# Side-chain swaps in a minibinder against a bacterial GNAT acetyltransferase

The target, a bacterial GNAT family N-acetyltransferase or one domain of it: MDYYQLLDWDSGFFGFAVARIIPDKLSFDGLEETLNHMQQVNISLAYWASSPDDAESQEAASSCGGVLVDRKVTYVIDEEGMRTGTLSSESSAVVEEYSELQPNTELVNLAIQAGIYSRFKTDPRIPAERFFELYTLWIQNSVTMKIADAVLVARNEGKVVGMVTVGRKGERADIGLIAVDGAMRGRNLGYSLVRAAQKWALWKGFTAAQVVTQEENVSACRLYEKCGYRNDKIENIYHFWL

The starting design, a 70-residue minibinder: EDEDEEFLEEFKRTIERFKRKLARGEKLTEEEKQQFRRMMREFRERFGGDDEDGSKMWDLVMEFLKLLSQ

The predicted pose of the binder on its target:
């Protein structure tokens, strides 16, 4: 039965078995059977990305004790969209690659800020320290290029006040984390960071780019739309604690 | 295959040189940091999966990064 997949990294991080449920639509009986099997093999936490348009799946998740922890939005842009947008916007903000091999305190704080809408913050059964550890590891692994190709930063008076991580997801360039220091709001730094990521993607030869955010993060959604991304996909993300 | 082995040997030698610099209390230069970043990019491109040779190199890289954080 191949209805779920063990997640090795997540399991190592949490110290218990974590898996994802593979089909994006399941009946109550199908979901219950899958969860029962996962429980039998000692999986403690299951993620399910289900189709928001399928009422049966939503009812099944609720009836099986699932917690809706996120509505995940995938935004996409093609090469022409990136070229048009980056040609019309001169880089007035100084956005440059972060070249140190360890994140400074400002970068760590920005990474944590980038994660405040994440399911690892919103699931009440995940302790707050795990959320902080996760996003600290994320930026650490980004500056050392374990999980990102580059980290781009904006500085004000020498301090890092904005950042975006860039890498690859399949055939698309991908933004991993993005954040702007709250004190720097209203200076269009988010726009500058997204355009820098698009310039990076074009320079690396990507013909498409993507970013994942949360539907509840309205300001990020508006930013990506302003930068030429279109909404490609929405998913309901459920957690099942087994 | 020969190119991958040659790259791995060069990357290993580079990391060992940087480890010796750190052991002497020296910092990496900006050029050395850029060299590491270029080699990491190439390493990820060649060995982004769960290859055994890549896994051994990942251990060496992680050990080096741990030293760098001190």
């Amino acid at each position: 039965m191949d209805y779920y997949q063990l997640l090795d990294w997540d399991s190592g991080f949490f110290g218990f078995a974590v898996a994802r449920i593979i089909p994006d639509k399941l009946s109550f009986d199908g979901l219950e059977e899958t969860l029962n099997h996962m429980q039998q093999v000692n999986i403690s936490l299951a993620y399910w990305a289900s189709s928001p348009d399928d009422a049966e799946s939503q009812e099944a998740a609720s009836s099986c004790g699932g917690v809706l922890v996120d509505r995940k939005v995938t935004y996409v842009i093609d090469e022409e969209g990136m070229r048009t947008g980056t040609l019309s916007s001169e880089s007035s903000a100084v956005v440059e690659e972060y070249s140190e091999l360890q994140p400074n305190t400002e970068l760590v704080n920005l990474a944590i800020q980038a994660g405040i809408y994440s399911r690892f913050k919103t699931d009440p059964r995940i302790p707050a320290e795990r959320f902080f550890e996760l996003y600290t590891l994320w930026i650490q692994n980004s500056v050392t290029m374990k999980i990102a190709d580059a980290v781009l930063v904006a500085r004000n008076e020498g301090k890092v006040v904005g950042m975006v991580t860039v890498g690859r997801k399949g055939e698309r360039a991908d933004i991993g984390l993005i954040a702007v220091d709250g004190a720097m709001r209203g200076r269009n730094l988010g726009y500058s960071l997204v355009r820098a990521a698009q310039k990076w993607a074009l320079w690396k030869g990507f013909t498409a780019a993507q970013v994942v955010t949360q539907e509840e993060n309205v300001s990020a959604c508006r930013l990506y739309e302003k930068c030429g991304y279109r909404n490609d996909k929405i998913e309901n993300i459920y957690h099942f604690w087994l | 295959e020969d190119e991958d082995e040659e790259f791995l040997e060069e990357f290993k030698r580079t990391i060992e040189r940087f480890k010796r610099k750190l052991a002497r209390g020296e910092k990496l230069t900006e050029e050395e940091k850029q060299q590491f970043r270029r080699m990491m990019r190439e390493f990820r491109e060649r060995f982004g999966g769960d290859d055994e040779d890549g896994s051994k190199m990942w251990d060496l890289v992680m050990e080096f990064l741990k030293l760098l954080s001190q």

The site was made largely of loops. One stretch of the target carried the acidic E97 and E100 beside the hydrophobic L101. Another ran from helical T144, through the loop residues M145 and K146, to D149 on a strand. The binder faced them with helices 2 and 3. Throughout, positions up to 70 refer to the binder and higher numbers to the target.

All structures and outcomes here came from prediction, and none was measured. Each round made one or more swaps in the current lead, the best design up to that point, and was judged against it.

## Round 1: R44F

The swap R44F, on binder helix 2, was predicted to be damaging, and the starting design remained the current lead. R44 had hydrogen-bonded to the backbone of target M145 and K146, rested against M145 and formed a salt bridge with D149. With phenylalanine, the binder could not be placed reliably. The ring offered neither a charge nor a hydrogen-bond donor, which probably explained the loss.

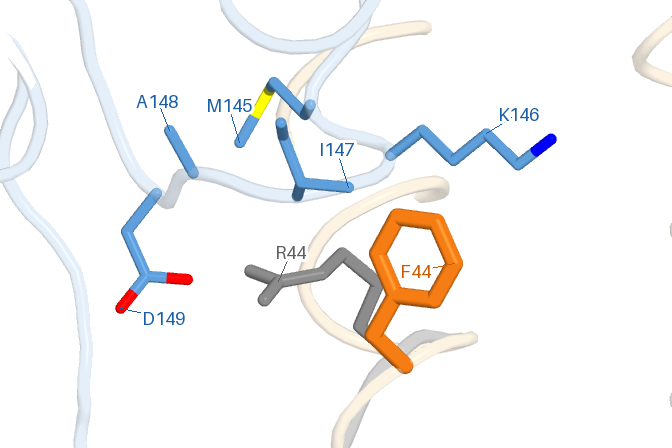
R44F laid onto the earlier design's pose, with the old side chain in gray, the new one in orange and target residues M145 to D149 in blue. These views use one predicted model apiece and draw its polar contacts as dashes; only those that persist from model to model count as bonds in the text.

## Round 2: R37W

The calculation disfavored R37W, also on helix 2, and the swap was dropped. R37 had spanned both stretches of the site, touching target E97, S99 and M145, pairing with the charge of E97 and hydrogen-bonding to the Y98 backbone. The variant gave no dependable complex. A rigid, neutral indole was presumably a poor substitute for a flexible cation among these loops.

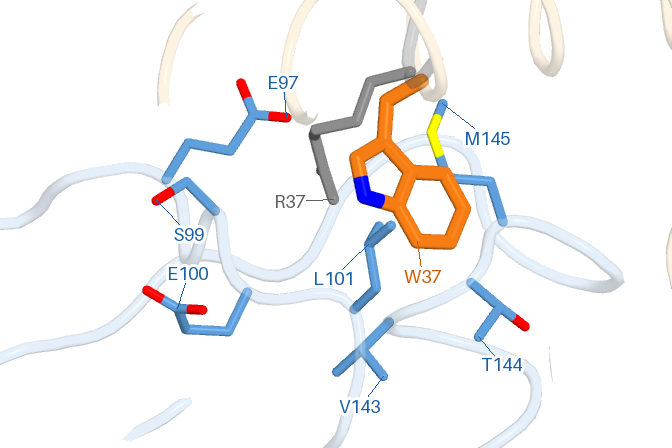
R37W laid onto the earlier design's pose, near target E97, S99, L101 and M145.

## Round 3: R44K

R44K was predicted to be advantageous and became part of the current lead. Lysine kept the salt bridge with target D149 and the hydrogen bond to the M145 backbone. It bonded to the backbone of A148 in place of K146 and gave up arginine's packing against M145. Read alongside round 1, this suggested that the position needed a positive hydrogen-bond donor, and that lysine's compact tip fitted the loop better.

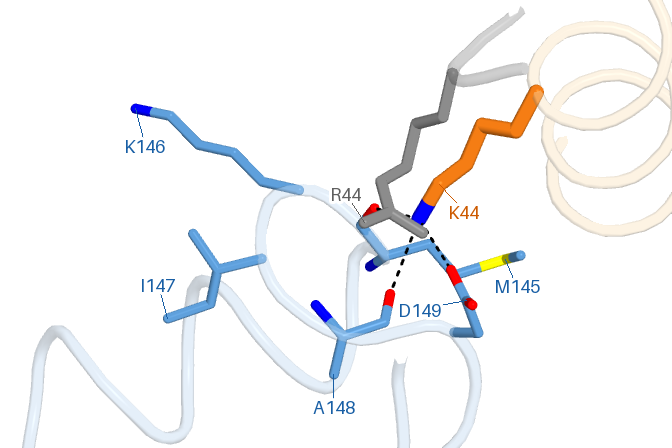
R44K beside target M145, K146, A148 and D149.

## Round 4: E30R

The charge reversal E30R, on helix 2, was favored by the calculation and carried forward. E30 had sat close to target E100, putting two negative charges together. R30 made no lasting contact with the target, so the likely benefit was relief of that repulsion. A swap could evidently help without adding a bond.

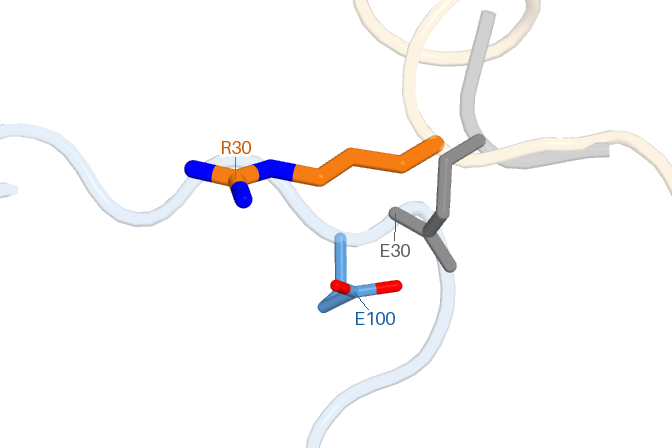
E30R with target E100.

## Round 5: M40F

M40F, on helix 2, was predicted to be tolerated, with no real change, so the current lead kept methionine. Both side chains lay against target M145, and the variant added a hydrogen bond from binder R41 to the D149 backbone, to no apparent benefit. Either hydrophobic residue seemed adequate for covering M145.

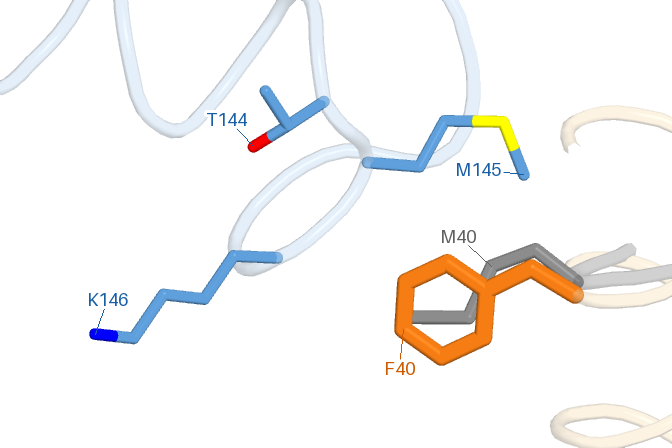
M40F facing target T144, M145 and K146.

## Round 6: R37T

R37T was strongly disfavored by the calculation and was discarded. In the current lead, R37 had formed a salt bridge with target E97, hydrogen-bonded to the backbones of Y98 and V143, and lain across S99, L101 and M145. With threonine, no convincing binding arrangement emerged. A short, uncharged side chain probably could not reach such scattered partners.

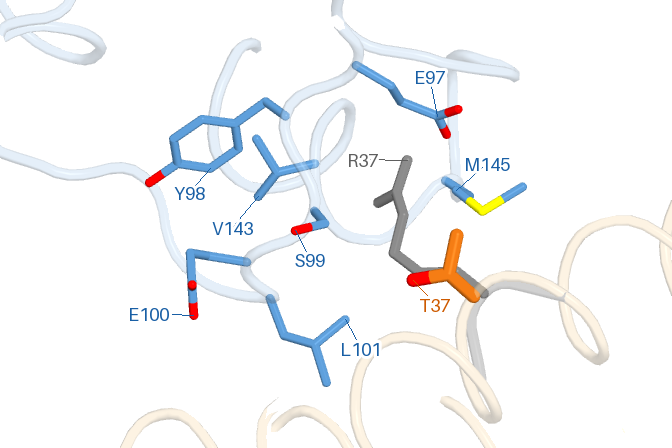
R37T among target E97, Y98, L101, V143 and M145.

## Round 7: L28F

In a binder loop, L28F was predicted to be damaging, and leucine stayed. L28 had only grazed target L101, and F28 held no consistent contact. Elsewhere, binder R37 and R41 gained hydrogen bonds to the backbones of target E100 and D149, respectively. These contacts did not explain the decline.

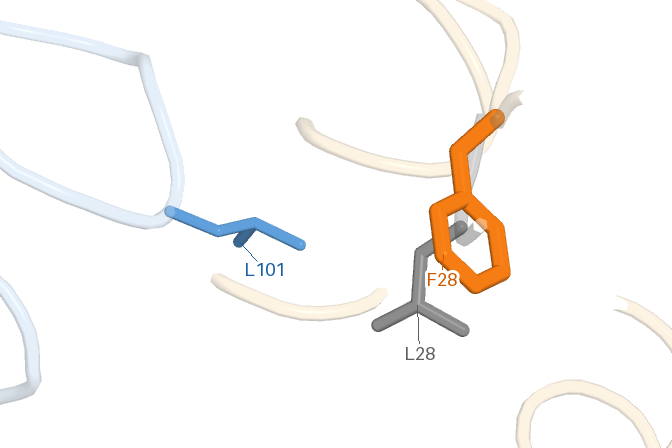
L28F with target L101.

## Round 8: R41G + E45I + L68F

The calculation disfavored R41G + E45I + L68F, and none of the three was kept. On helix 2, R41 had paired with target E97 while lying near the like charge of K204, and E45 had paired with K204. Both salt bridges vanished, with G41 merely brushing M145 and I45 finding no stable partner.

On helix 3, F68 kept leucine's contact with target L101, lay against Q102 and made a backbone hydrogen bond with it. Binder K33 also gained packing against E100. Lost charge pairs, or glycine's tendency to loosen a helix, may have outweighed the added packing, but no single swap could be blamed.

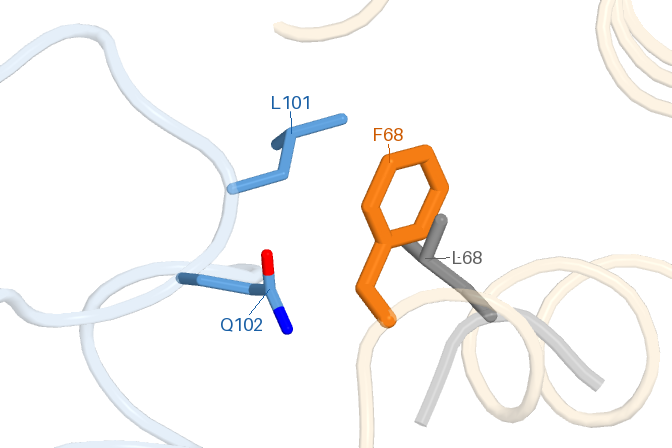
L68F beside target L101 and Q102.

## Round 9: F36Y

F36Y, on helix 2, was predicted to be advantageous and joined the current lead. Phenylalanine had rested on target L101. Tyrosine preserved that contact, extended to T144 and hydrogen-bonded to its backbone. Since the two residues differ only by a hydroxyl, the gain plausibly came from adding a polar anchor while keeping the ring's packing.

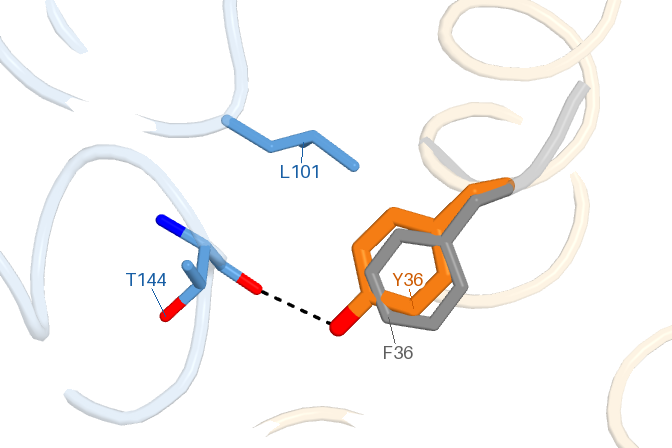
F36Y with target L101 and T144.

## Round 10: K33R + L65V + S69D

Together, K33R + L65V + S69D were predicted to be damaging, leaving the current lead unchanged. On helix 2, R33 retained lysine's salt bridge with target E100 and its contact with L101, and added packing against E100. On helix 3, V65 still met T144, as leucine had. D69 lay against Q140, whereas serine had only skimmed Q102.

The contacts showed no obvious cause. Valine's smaller surface, or the cost of partly burying an aspartate, might have contributed.

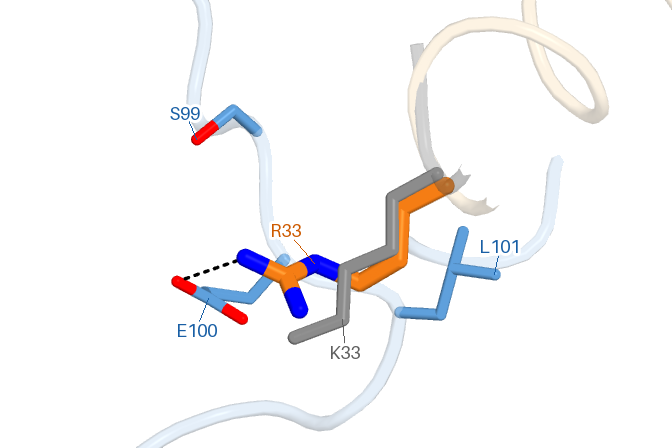
K33R near target S99, E100 and L101.

## Round 11: M62D + L65I + S69M

The helix 3 combination M62D + L65I + S69M was favored by the calculation, and all three swaps were carried forward. D62 replaced methionine's packing against target K146 with a salt bridge. I65 kept the T144 contact and also reached K146. Where serine had hardly met Q102, M69 spread across Q102, P103 and Q140.

Binder L68 also gained packing against Q102, while E45 lost its salt bridge with K204. Better charge matching and wider coverage by helix 3 were reasonable explanations, although the credit belonged to the set.

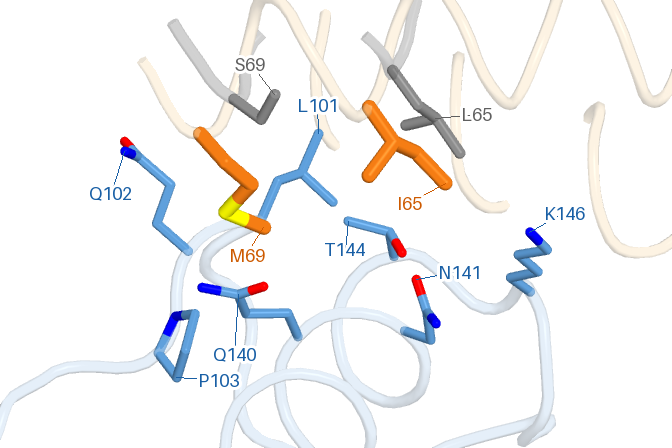
S69M and L65I with target Q102, P103, Q140, T144 and K146.

## Round 12: Y36I

Y36I was predicted to be severely damaging, so tyrosine was retained. Isoleucine still touched target L101 but lost both the packing and the hydrogen bond at T144. The effects spread to helix 3, where I65 lost K146 and L68 lost its packing and backbone hydrogen bond with Q102.

New contacts from binder M40 to T144, R41 to D149 and W58 to M145 did not compensate. The long aromatic side chain and its hydroxyl appeared to help seat the wider interface.

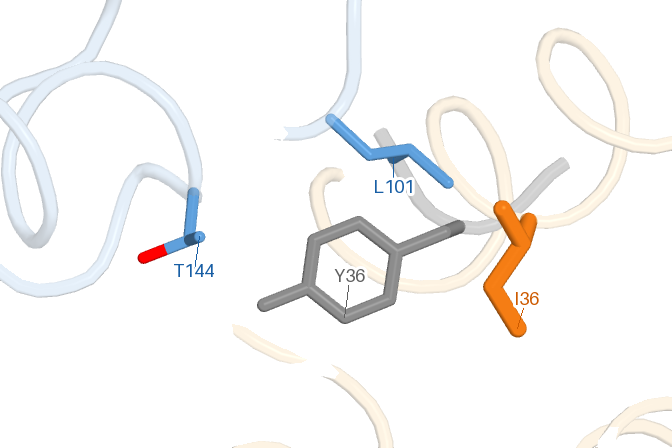
Y36I with target L101 and T144.

## Round 13: D2M

The calculation was essentially indifferent to D2M, at the start of helix 1, and the swap was not adopted. Neither aspartate nor methionine engaged the target consistently, which fitted the neutral result. Binder L68 lost its packing against target Q102 at no evident cost.

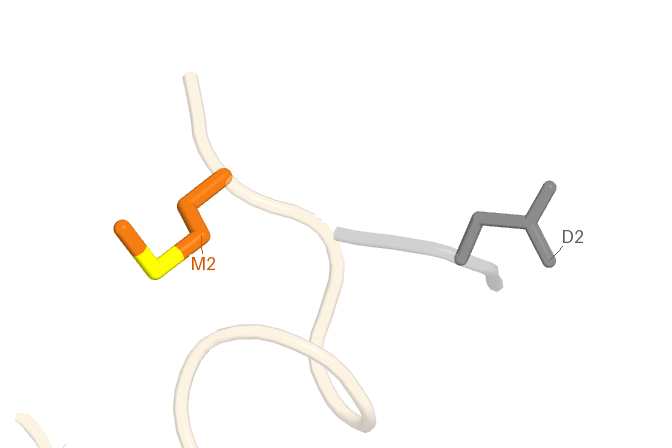
D2M, with the old binder laid onto the new pose and no target residue close enough to draw.

## Round 14: Y36N + R37H + M69K

Y36N + R37H + M69K was heavily disfavored by the calculation, and the current lead stood. Y36 had engaged target L101 and T144, R37 had linked E97, S99 and L101 with V143 and M145, and M69 had covered Q102, P103 and Q140. The variant's placement was too uncertain for new contacts to be read.

Shortening the side chains at 36 and 37 echoed rounds 12 and 6, making both likely contributors. The effect of M69K could not be separated from theirs.

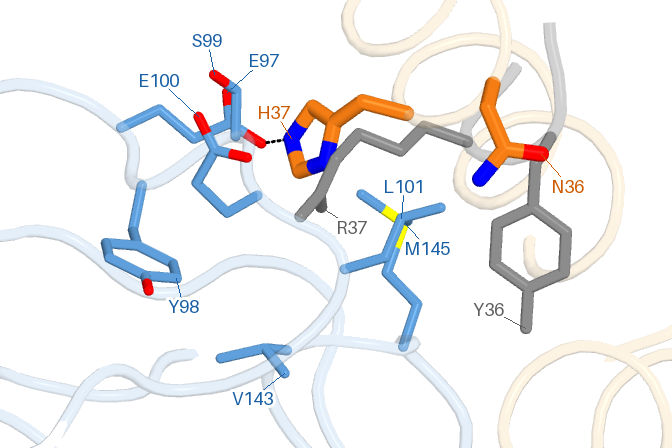
R37H and Y36N among target E97, S99, L101, V143 and M145.

## Round 15: L28Y

The loop swap L28Y was predicted to be tolerated but brought no clear gain, so leucine remained. Tyrosine turned a glancing contact with target L101 into real packing, while binder K33 gained packing against E100 and M69 against L137. However, R37 lost its salt bridge with E97, and M69 left Q102 and P103. The gains and losses may have cancelled. The result also hinted that R37's value went beyond its salt bridge.

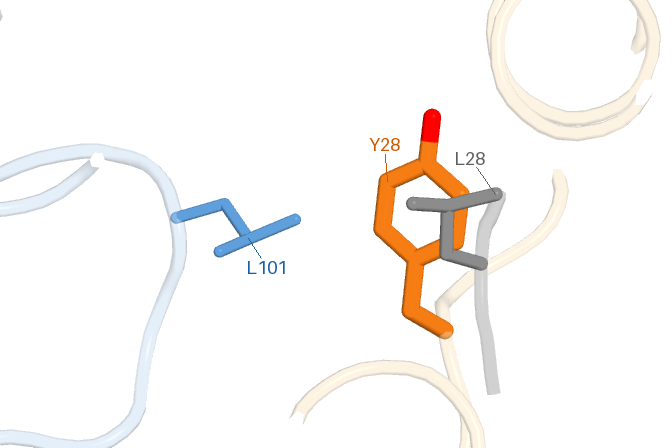
L28Y with target L101.

## Round 16: I15L + A23R + V61I

I15L + A23R + V61I was predicted to be advantageous and became the current lead. Positions 15 and 23 lay on helix 1, and position 61 on helix 3. None made a sustained target contact before or after, so the contacts did not account for the gain. The swaps may have adjusted the binder's own packing or surface charge, but their separate effects were unknown.

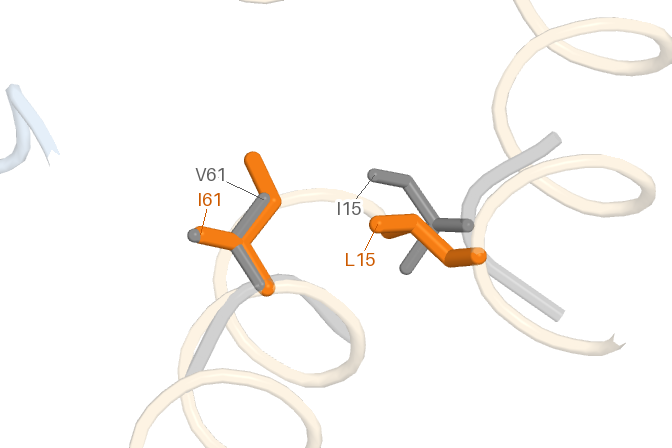
I15L and V61I, with no target residue close enough to draw.

## The final design

The best design overall came from round 16: EDEDEEFLEEFKRTLERFKRKLRRGEKLTREEKQQYRRMMREFKERFGGDDEDGSKMWDLIDEFIKLLMQ

It carried I15L + A23R + E30R + F36Y + R44K + V61I + M62D + L65I + S69M. The calculation favored it over the starting design by a large margin, and its interface was predicted with confidence.

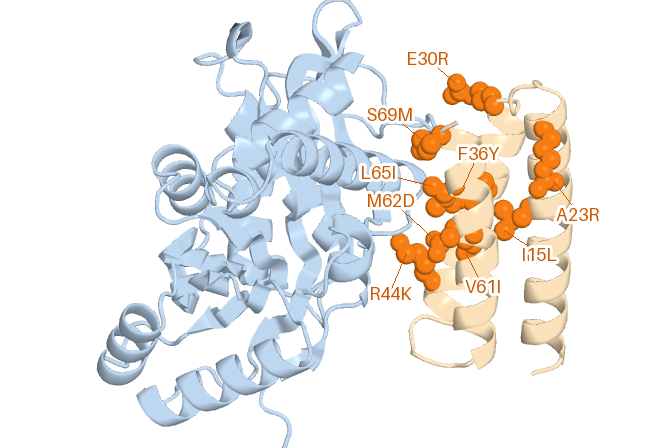
The whole final complex, with the target in pale blue, the binder in pale orange and side chains that differ from the start as orange spheres.

## What this target wanted from a binder

The predictions favored a helix 2 that brought positive charges to the target's acidic residues and hydrogen-bond donors to its backbone. K33 paired with target E100, R37 reached E97 and the V143 backbone, and K44 met D149 and the backbones of M145 and A148. At position 36, tyrosine was the best residue tried, combining packing against L101 with a hydrogen bond to T144. Position 40 accepted either methionine or phenylalanine against M145.

On helix 3, the favored arrangement surrounded target K146 with aromatic W58, acidic D62 and hydrophobic I65. L68 covered L101, and the long M69 reached Q102, P103 and Q140. These preferences were less certain, because this helix was only ever changed in combinations.

The predictions argued against an acid at position 30 near target E100, phenylalanine at 28 or 44, a short side chain at 36 and every replacement tried for R37. At the key positions of helix 2, they favored side chains with both the length to reach the target's backbone and a polar tip to bond with it.